User: The target is a DUF4259 domain-containing protein from Flavobacteriales.

Target sequence: MIVEENYIQKAGGDSADNVNLSDIRKAILELSKMDDEHGAFWVGIFGPEIDEVVLEVHKDLTLIGNFDGTAENEIKKVAKNWNEVESNFELLLNGNLTELKKRLKKN

Starting nanobody, numbered sequentially: QVKLEESGGGSVQTGGSLRLTCAASGRTVEDLDSGWFRQAPGKEREFVSGIRYDNGRTGYADSVKGRFTISRDNAKNTVDLQMNSLKPEDTAIYYCAAAEGYARLTRPGYFSYWGQGTQVTVSS

Backbone model:
């Protein structure tokens, strides 16, 4: 699906618009080095056929995806490593939401 | 410091309409993610609607889509919730909430500022 806009928000307060995969890699590196108290960031995407899809990651490798704007239907997975986290954010940035949802549902 | 004050609550019959207003002070609503949440007795606070600070995009809970409309007035520094076709199930205390930056709009814990709430009662 076409991604028209995106943003990143970090739990510590910093945010930016129109991020790319290089920005995500920097955010992952920063998160991996944090004290655990507030370690998280999330990325939201918008498009002509996308109201908003959000992928959130915590320092403990928990990924949380929201695809329909409701809290009841979030998909949660603990990633094996930061490379898996990065690959899921790449799918998000590229609007490959079918594959992203499939990966988050997988054990 | 941001202060939020809700108004417009009250009692109405099924099928009626109400308009809630959230007046903000301390910051412009143009710079805040804003949302409406509601809480019925014995239930958890639940997402109703939200509006993004930067692009004005809106979100709605499935239970209110097509009946409720969120809007922002930057000149009055308010966020409104127009509620049409009200049902008894809409009875709750309605809360305005705001956050700096991009909140997780459906999650009350991601909002830093809260109003005190306004009661909406819908009778059959």
């Amino acid at each position: 699906m076409i991604v028209e806009e995106n943003y990143i928000q970090k739990a510590g307060g910093d945010s930016a618009d129109n991020v790319n995969l290089s920005d995500i890699r920097k955010a992952i590196l920063e998160l991996s080095k944090m004290d655990d108290e507030h370690g998280a960031f999330w990325v939201g995407i918008f498009g002509p056929e996308i109201d908003e899809v959000v992928l959130e990651v915590h320092k403990d490798l928990t990924l949380i995806g929201n695809f329909d704007g409701t809290a009841e239907n979030e998909i949660k997975k603990v990633a094996k490593n930061w490379n898996e986290v990065e690959s899921n954010f790449e799918l998000l940035l590229n609007g490959n939401l079918t594959e992203l949802k499939k990966r988050l549902k997988k054990n | 410091q941001v202060k939020l004050e809700e108004s417009g609550g009250g009692s109405v019959q099924t099928g009626g309409s109400l308009r809630l207003t959230c007046a903000a002070s301390g910051r412009t609503v143009e710079d805040l993610d804003s949302g409406w949440f509601r809480q019925a007795p014995g239930k958890e606070r639940e997402f109703v609607s939200g509006i993004r600070y930067d692009n004005g995009r809106t979100g709605y809970a499935d239970s209110v889509k097509g009946r409720f409309t969120i809007s922002r007035d930057n000149a009055k520094n308010t966020v409104d919730l127009q509620m049409n076709s009200l049902k008894p199930e809409d009875t709750a205390i309605y809360y305005c909430a705001a956050a700096e930056g991009y909140a997780r709009l459906t999650r009350p814990g991601y909002f830093s500022y809260w109003g005190q709430g306004t009661q909406v009662t819908v009778s059959s």

Expert: All structures and binding effects here are computed, and would need experiments to confirm them.

User: What does T106G do in the first trial?

Expert: The binder's Thr106, in CDR3, rests against the target's Gly69 and Thr70. The substitution is predicted to impair binding. Glycine only grazes target Gly69 and Ala71, and binder Tyr102 loses contact with target Ser15. The lost packing probably matters in this setting, and the starting design remains the reference.

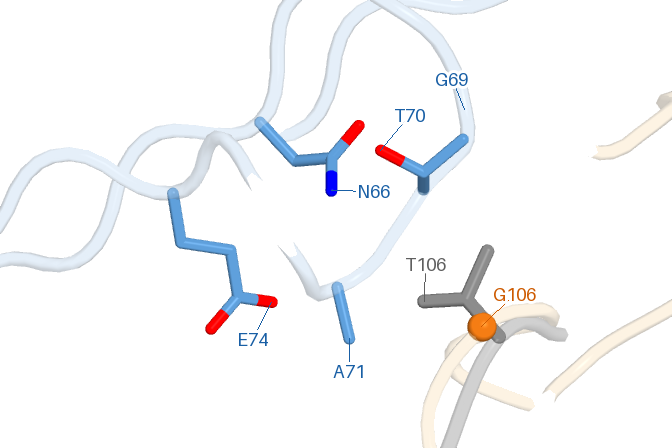
T106G near target Gly69, Thr70 and Ala71, with the old side chain gray, the new one orange and target residues blue. The close-ups each come from a single predicted structure, whose polar contacts are dashed; a bond that most other predictions lack is treated as absent in the text.

User: What about A99R, also in CDR3?

Expert: The binder's Ala99 has no consistent contact with the target. Arginine is strongly disfavored by the calculation. No reliable binding arrangement emerges, so the contacts cannot explain why.

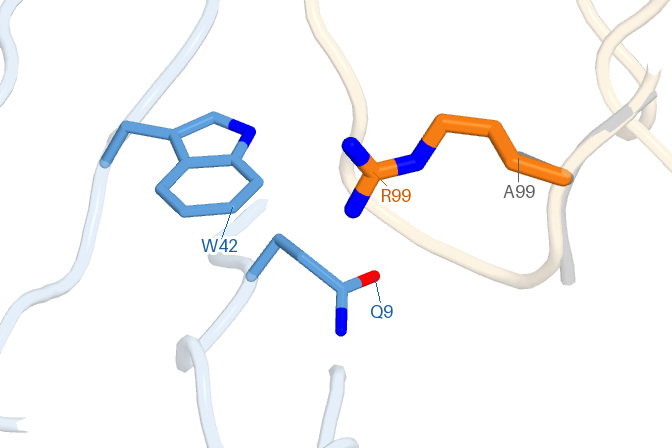
A99R overlaid on the reference pose, near target Gln9 and Trp42.

User: And D54K in CDR2?

Expert: The binder's Asp54 sits near the target's Asp17, another negative charge. This variant is predicted to bind more tightly and becomes the reference. Lys54 forms a salt bridge with Asp17, and turning repulsion into attraction likely outweighs the loss of packing between binder Tyr102 and target Ser15.

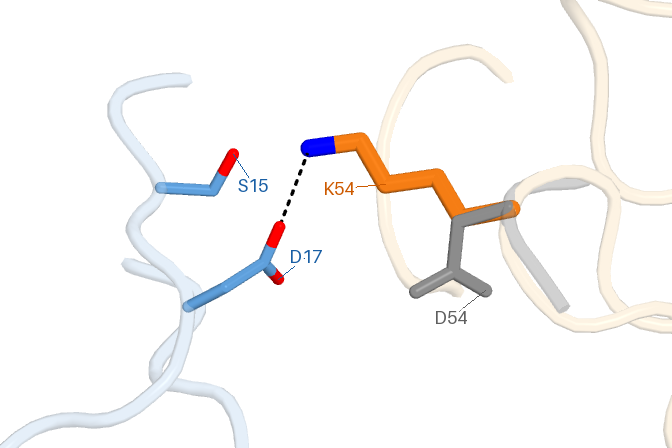
D54K beside target Ser15 and Asp17.

User: How does A99R fare with Lys54 in place?

Expert: The original alanine still makes no lasting target contact. The substitution is predicted to impair binding severely, again leaving no dependable model of the complex.

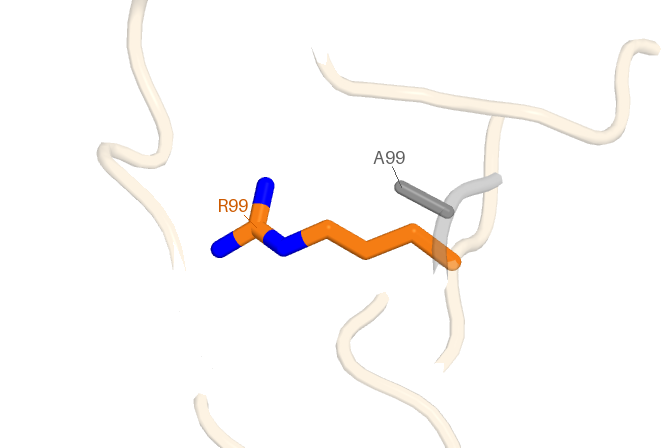
A99R, with no target residue near enough to draw.

User: What happens with L105Y?

Expert: Leu105, in the binder's CDR3, only brushes the target's Glu52. The calculation favors tyrosine, which joins Lys54 in the reference. Its own contact is just as faint, but binder Asn55 now packs on target Glu5, binder Arg57 hydrogen-bonds to the backbone of target Gly47, and binder Thr106 trades target Gly69 for Glu74. Binder Tyr110 loses its hydrogen bond to target Glu56. The benefit may be indirect, through how the loops settle.

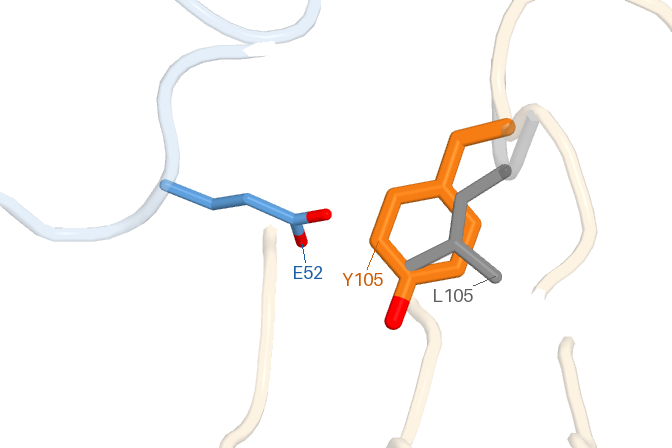
L105Y next to target Glu52.

User: Suppose we combine Y102K+R104H+R107K in CDR3.

Expert: Binder Tyr102 lies against target Tyr7 and Gln9, with backbone hydrogen bonds to Gln9 and Trp42 and another hydrogen bond to Asp17. Binder Arg104 packs on target Trp42 and Val54, and both arginines form salt bridges with target Glu56 and Glu74. The variant is predicted to bind far more weakly. It has no convincing pose, perhaps because several anchors change at once, though their effects cannot be separated.

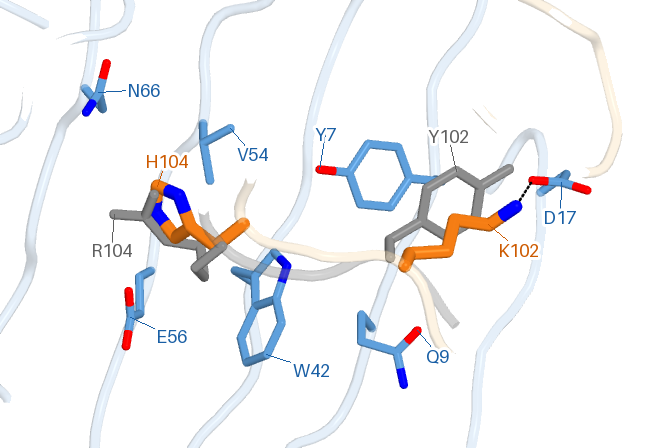
Y102K and R104H among target Tyr7, Gln9, Asp17, Trp42 and Glu56.

User: What does the calculation make of G101Y?

Expert: Gly101, in the binder's CDR3, lightly touches the target's Gln9. Tyrosine is disfavored, although it packs on Gln9. The contacts do not account for this; possibly the loop needs a small or flexible residue here.

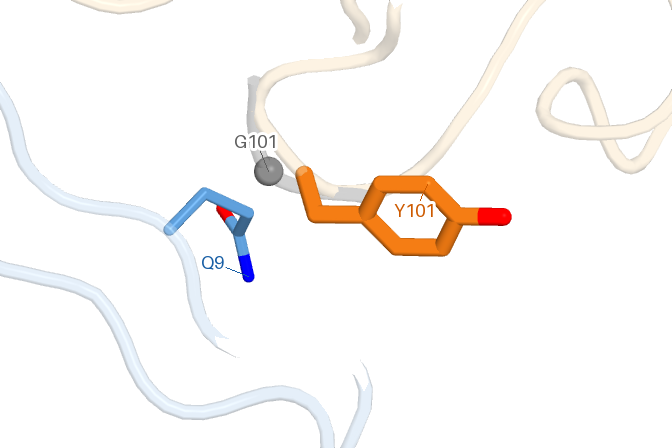
G101Y beside target Gln9.

User: What about A99R+T106G+R107E?

Expert: In the reference, Ala99 has no steady partner. Binder Thr106 packs on target Thr70, Ala71 and Glu74, also hydrogen-bonding to Glu74, while binder Arg107 pairs with target Glu56 and Glu74. The combination is predicted to improve binding, and all three substitutions enter the reference.

Arg99 skims target Gln9, Lys10, Ala11 and Trp42, Gly106 grazes target Ala71, and Glu107 makes no regular contact. Binder Lys54, Asn55 and Tyr110 gain packing on target Asp17, Phe46 and Ala11 respectively, while Asn55 loses its packing on target Glu5. A99R and T106G were each disfavored alone in earlier designs, so their effects seem to depend on context. The loop may settle differently, but no single substitution can take the credit.

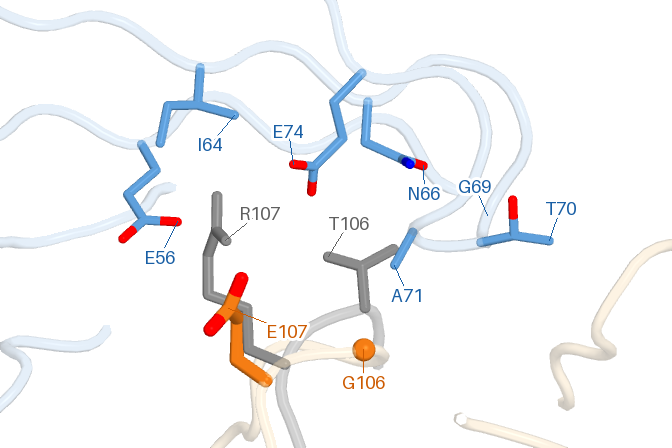
T106G and R107E near target Glu56, Thr70, Ala71 and Glu74.

User: Back in CDR2, how does R52Y do?

Expert: The binder's Arg52 hydrogen-bonds to target Tyr7 and forms a salt bridge with target Glu52. Much weaker binding is predicted with tyrosine, and no trustworthy pose is found. A neutral ring cannot replace the charge pair, which is a likely cause.

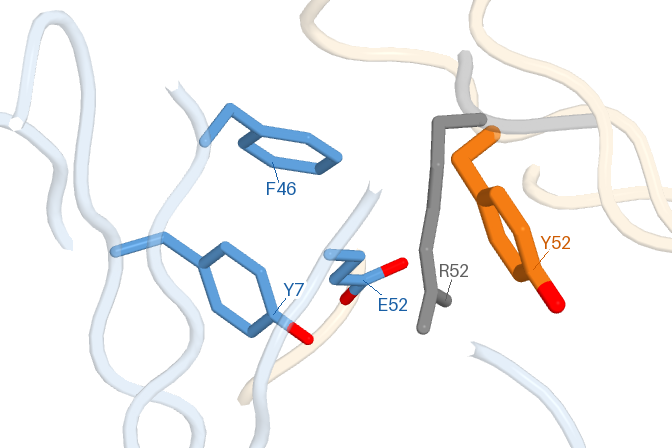
R52Y superimposed on the reference pose, with target Tyr7, Phe46 and Glu52.

User: And R57A in the same loop?

Expert: Binder Arg57 lies on target Phe46 and hydrogen-bonds to the backbone of target Gly47 and Ile50. The calculation strongly disfavors alanine. The nanobody docks differently, with Ala57 against target His38. A methyl group cannot reach or bond to that backbone, so an anchor seems to be lost.

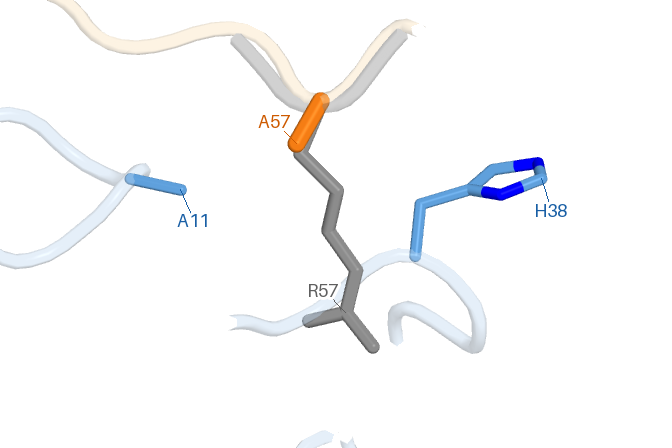
R57A near target Ala11 and His38, with the old binder laid onto the new pose.

User: What does Y53N change?

Expert: Tyr53, in the binder's CDR2, makes only glancing contact with target Ser15. The substitution is predicted to impair binding. Asn53 has no stable target contact, and binder Lys54 stops packing on target Asp17, suggesting that the ring helps position its neighbor.

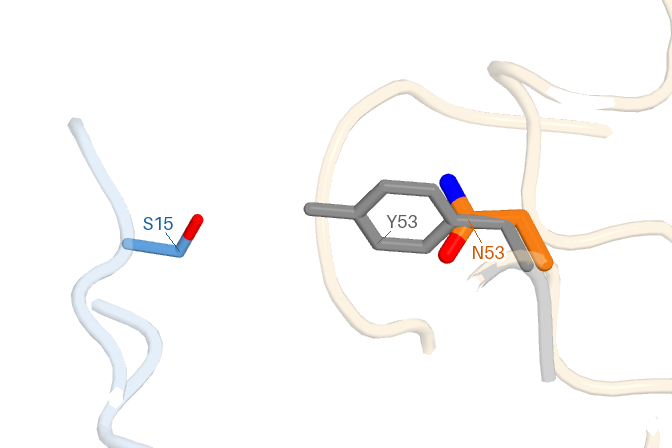
Y53N near target Ser15.

User: How about R104H on its own?

Expert: Binder Arg104 rests on target Trp42 and Val54 while forming salt bridges with target Glu56 and Glu74. The histidine variant is predicted to bind much more weakly. His104 packs on Trp42 and Glu56 and hydrogen-bonds to Glu56 and target Asn66, but both salt bridges are gone. Shorter and mostly neutral, it probably suits this acidic patch poorly.

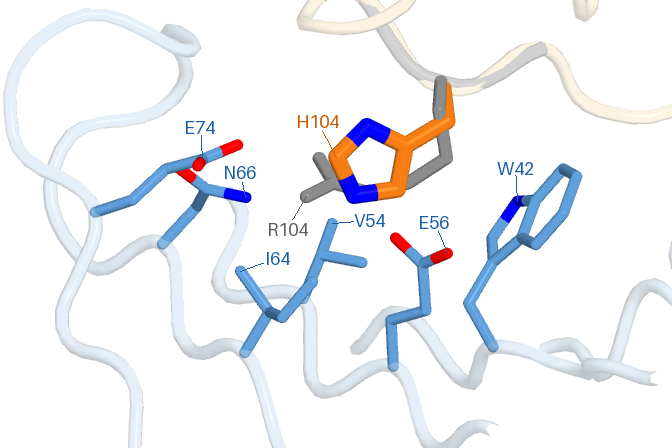
R104H among target Trp42, Val54, Glu56, Asn66 and Glu74.

User: What is the outcome for E100P+G101S+Y105V?

Expert: These binder residues touch the target only lightly: Glu100 at Gln9, Gly101 at Gln9 and Ser15, and Tyr105 at Glu52, Gly69 and Ala71. The set is heavily disfavored by the calculation and yields no credible complex. It may distort CDR3, but the cause cannot be assigned to one substitution.

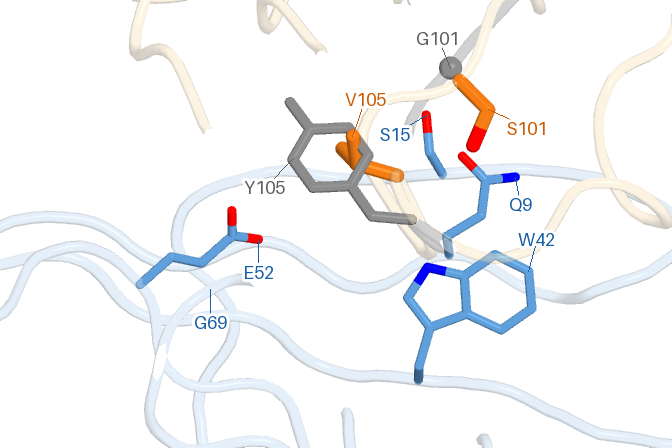
G101S and Y105V overlaid on the reference pose, near target Gln9, Ser15, Glu52 and Gly69.

User: And G59D+Y102F+Y105F?

Expert: Binder Gly59, in CDR2, brushes target Gly69, and binder Tyr105 brushes target Glu52, Gly69 and Ala71. Binder Tyr102 packs on target Tyr7, Gln9 and Ser15 and keeps its hydrogen bonds to Gln9, Trp42 and Asp17. Together the substitutions are predicted to impair binding greatly, and the pose is unresolved. Removing the tyrosine hydroxyls or adding a negative charge near an acidic surface could each contribute.

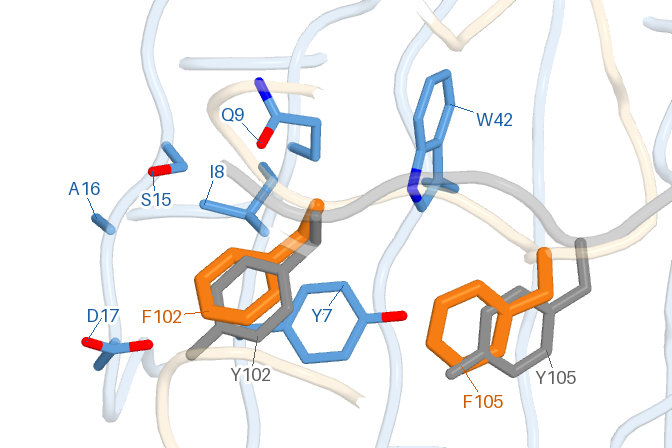
Y102F and Y105F placed on the reference pose, with target Tyr7, Gln9, Ser15, Asp17 and Trp42.

User: What does Y102V do alone?

Expert: The binder's tyrosine has that same network with target Tyr7, Gln9, Ser15, Asp17 and Trp42. With valine, predicted binding is far weaker, and no reliable pose remains. Like the lysine and phenylalanine in earlier combinations, valine lacks the pairing of ring and hydroxyl that this site appears to need.

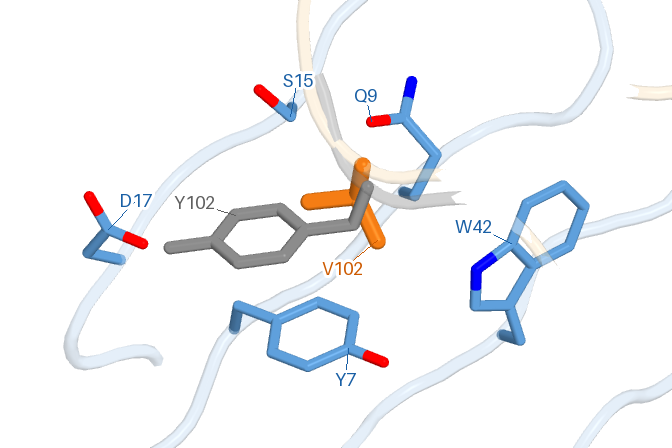
Y102V overlaid on the reference pose, among target Tyr7, Gln9, Ser15, Asp17 and Trp42.

User: How does R57P fare?

Expert: It replaces the binder arginine that holds target Phe46 and the backbone of Gly47 and Ile50. Proline is sharply disfavored by the calculation. The binder adopts another pose, with Pro57 against target Ala11, Ala40 and His58. As with alanine, the missing reach and hydrogen bond donors are the likely reason.

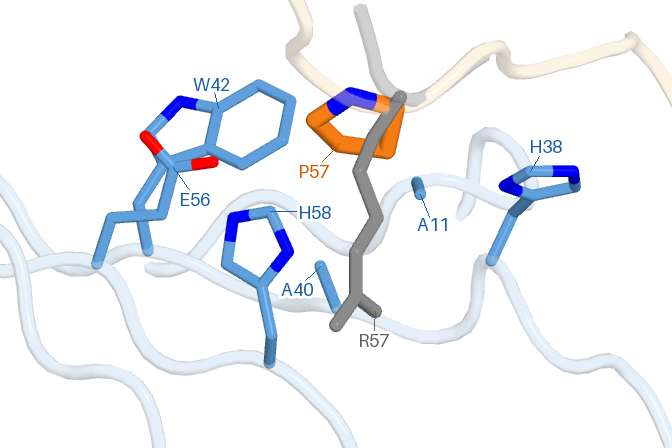
R57P near target Ala11, Ala40 and His58, with the old binder fitted to the new pose.

User: What about R57S+R104G+Y110I?

Expert: Binder Arg57 holds the target's Phe46 region, and binder Arg104 its Trp42, Val54, Glu56 and Glu74. Tyr110, in the binder's CDR3, packs on target Ala11 and Trp42 and hydrogen-bonds to Glu56. A large impairment of binding is predicted, with no well-defined complex. Losing the arginines could suffice, given their single substitutions, so the share of Y110I is unknown.

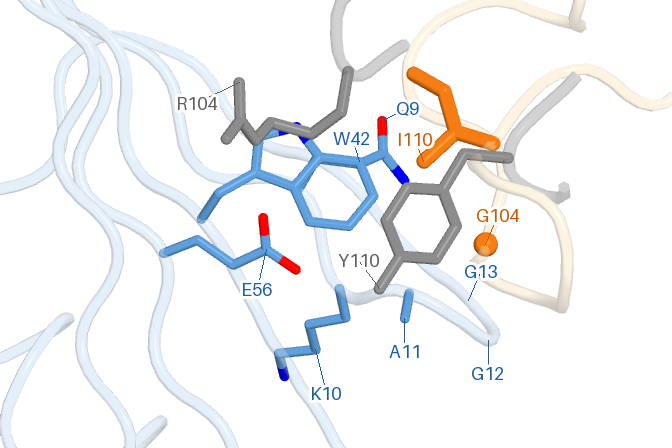
R104G and Y110I superimposed on the reference pose, near target Ala11, Trp42 and Glu56.

User: And N55G in CDR2?

Expert: Binder Asn55 hydrogen-bonds to target Glu5 and packs on target Phe46. This variant is predicted to bind much more weakly. Gly55 has no persistent contact and the pose shifts, costing binder Lys54 its packing on target Asp17 and binder Arg57 its bonds to the target backbone. The asparagine probably steadies the whole loop.

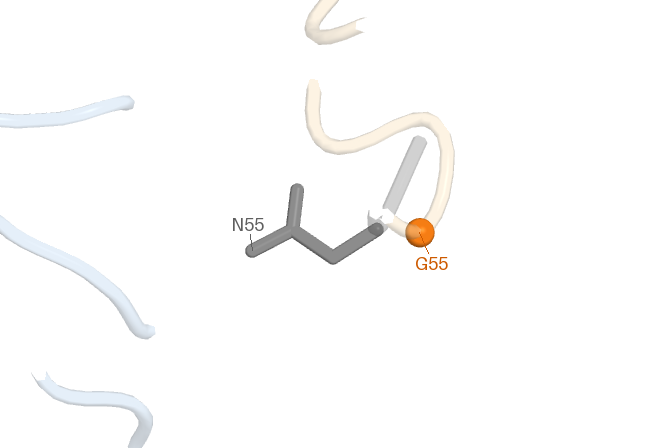
N55G with the old binder laid onto the new pose and no target residue close enough to show.

User: Which design comes out best, and what does this target want?

Expert: The best carries D54K+A99R+L105Y+T106G+R107E. It is predicted to bind far more tightly than the start, with a confidently modelled interface.

Final sequence: QVKLEESGGGSVQTGGSLRLTCAASGRTVEDLDSGWFRQAPGKEREFVSGIRYKNGRTGYADSVKGRFTISRDNAKNTVDLQMNSLKPEDTAIYYCAAREGYARYGEPGYFSYWGQGTQVTVSS

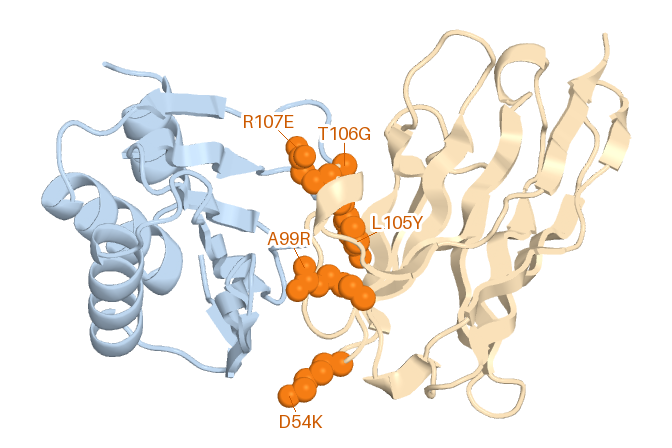
The final complex, with the target pale blue, the binder pale orange and the substituted side chains as orange spheres.

In the binder's CDR2, the predictions favor Arg52 for target Tyr7 and Glu52, a positive Lys54 opposite target Asp17, a polar Asn55 for target Glu5 and Phe46, and a long Arg57 reaching the backbone of target Gly47 and Ile50. In CDR3, they favor Tyr102 against the target's Tyr7, Gln9 and Ser15, and Arg104 spanning target Trp42, Glu56 and Glu74. Binder Tyr110 also covers Trp42, though it is never varied alone.

They disfavor shortening these anchors, neutralizing those arginines, or placing an acid opposite target Asp17. Binder Asp62 lies near target Asp68, a possible repulsion that remains untested. Even at lightly touching positions, the predictions favor the binder's Tyr53, Gly101 and Tyr105, and they support Arg99, Gly106 and Glu107 only as a set.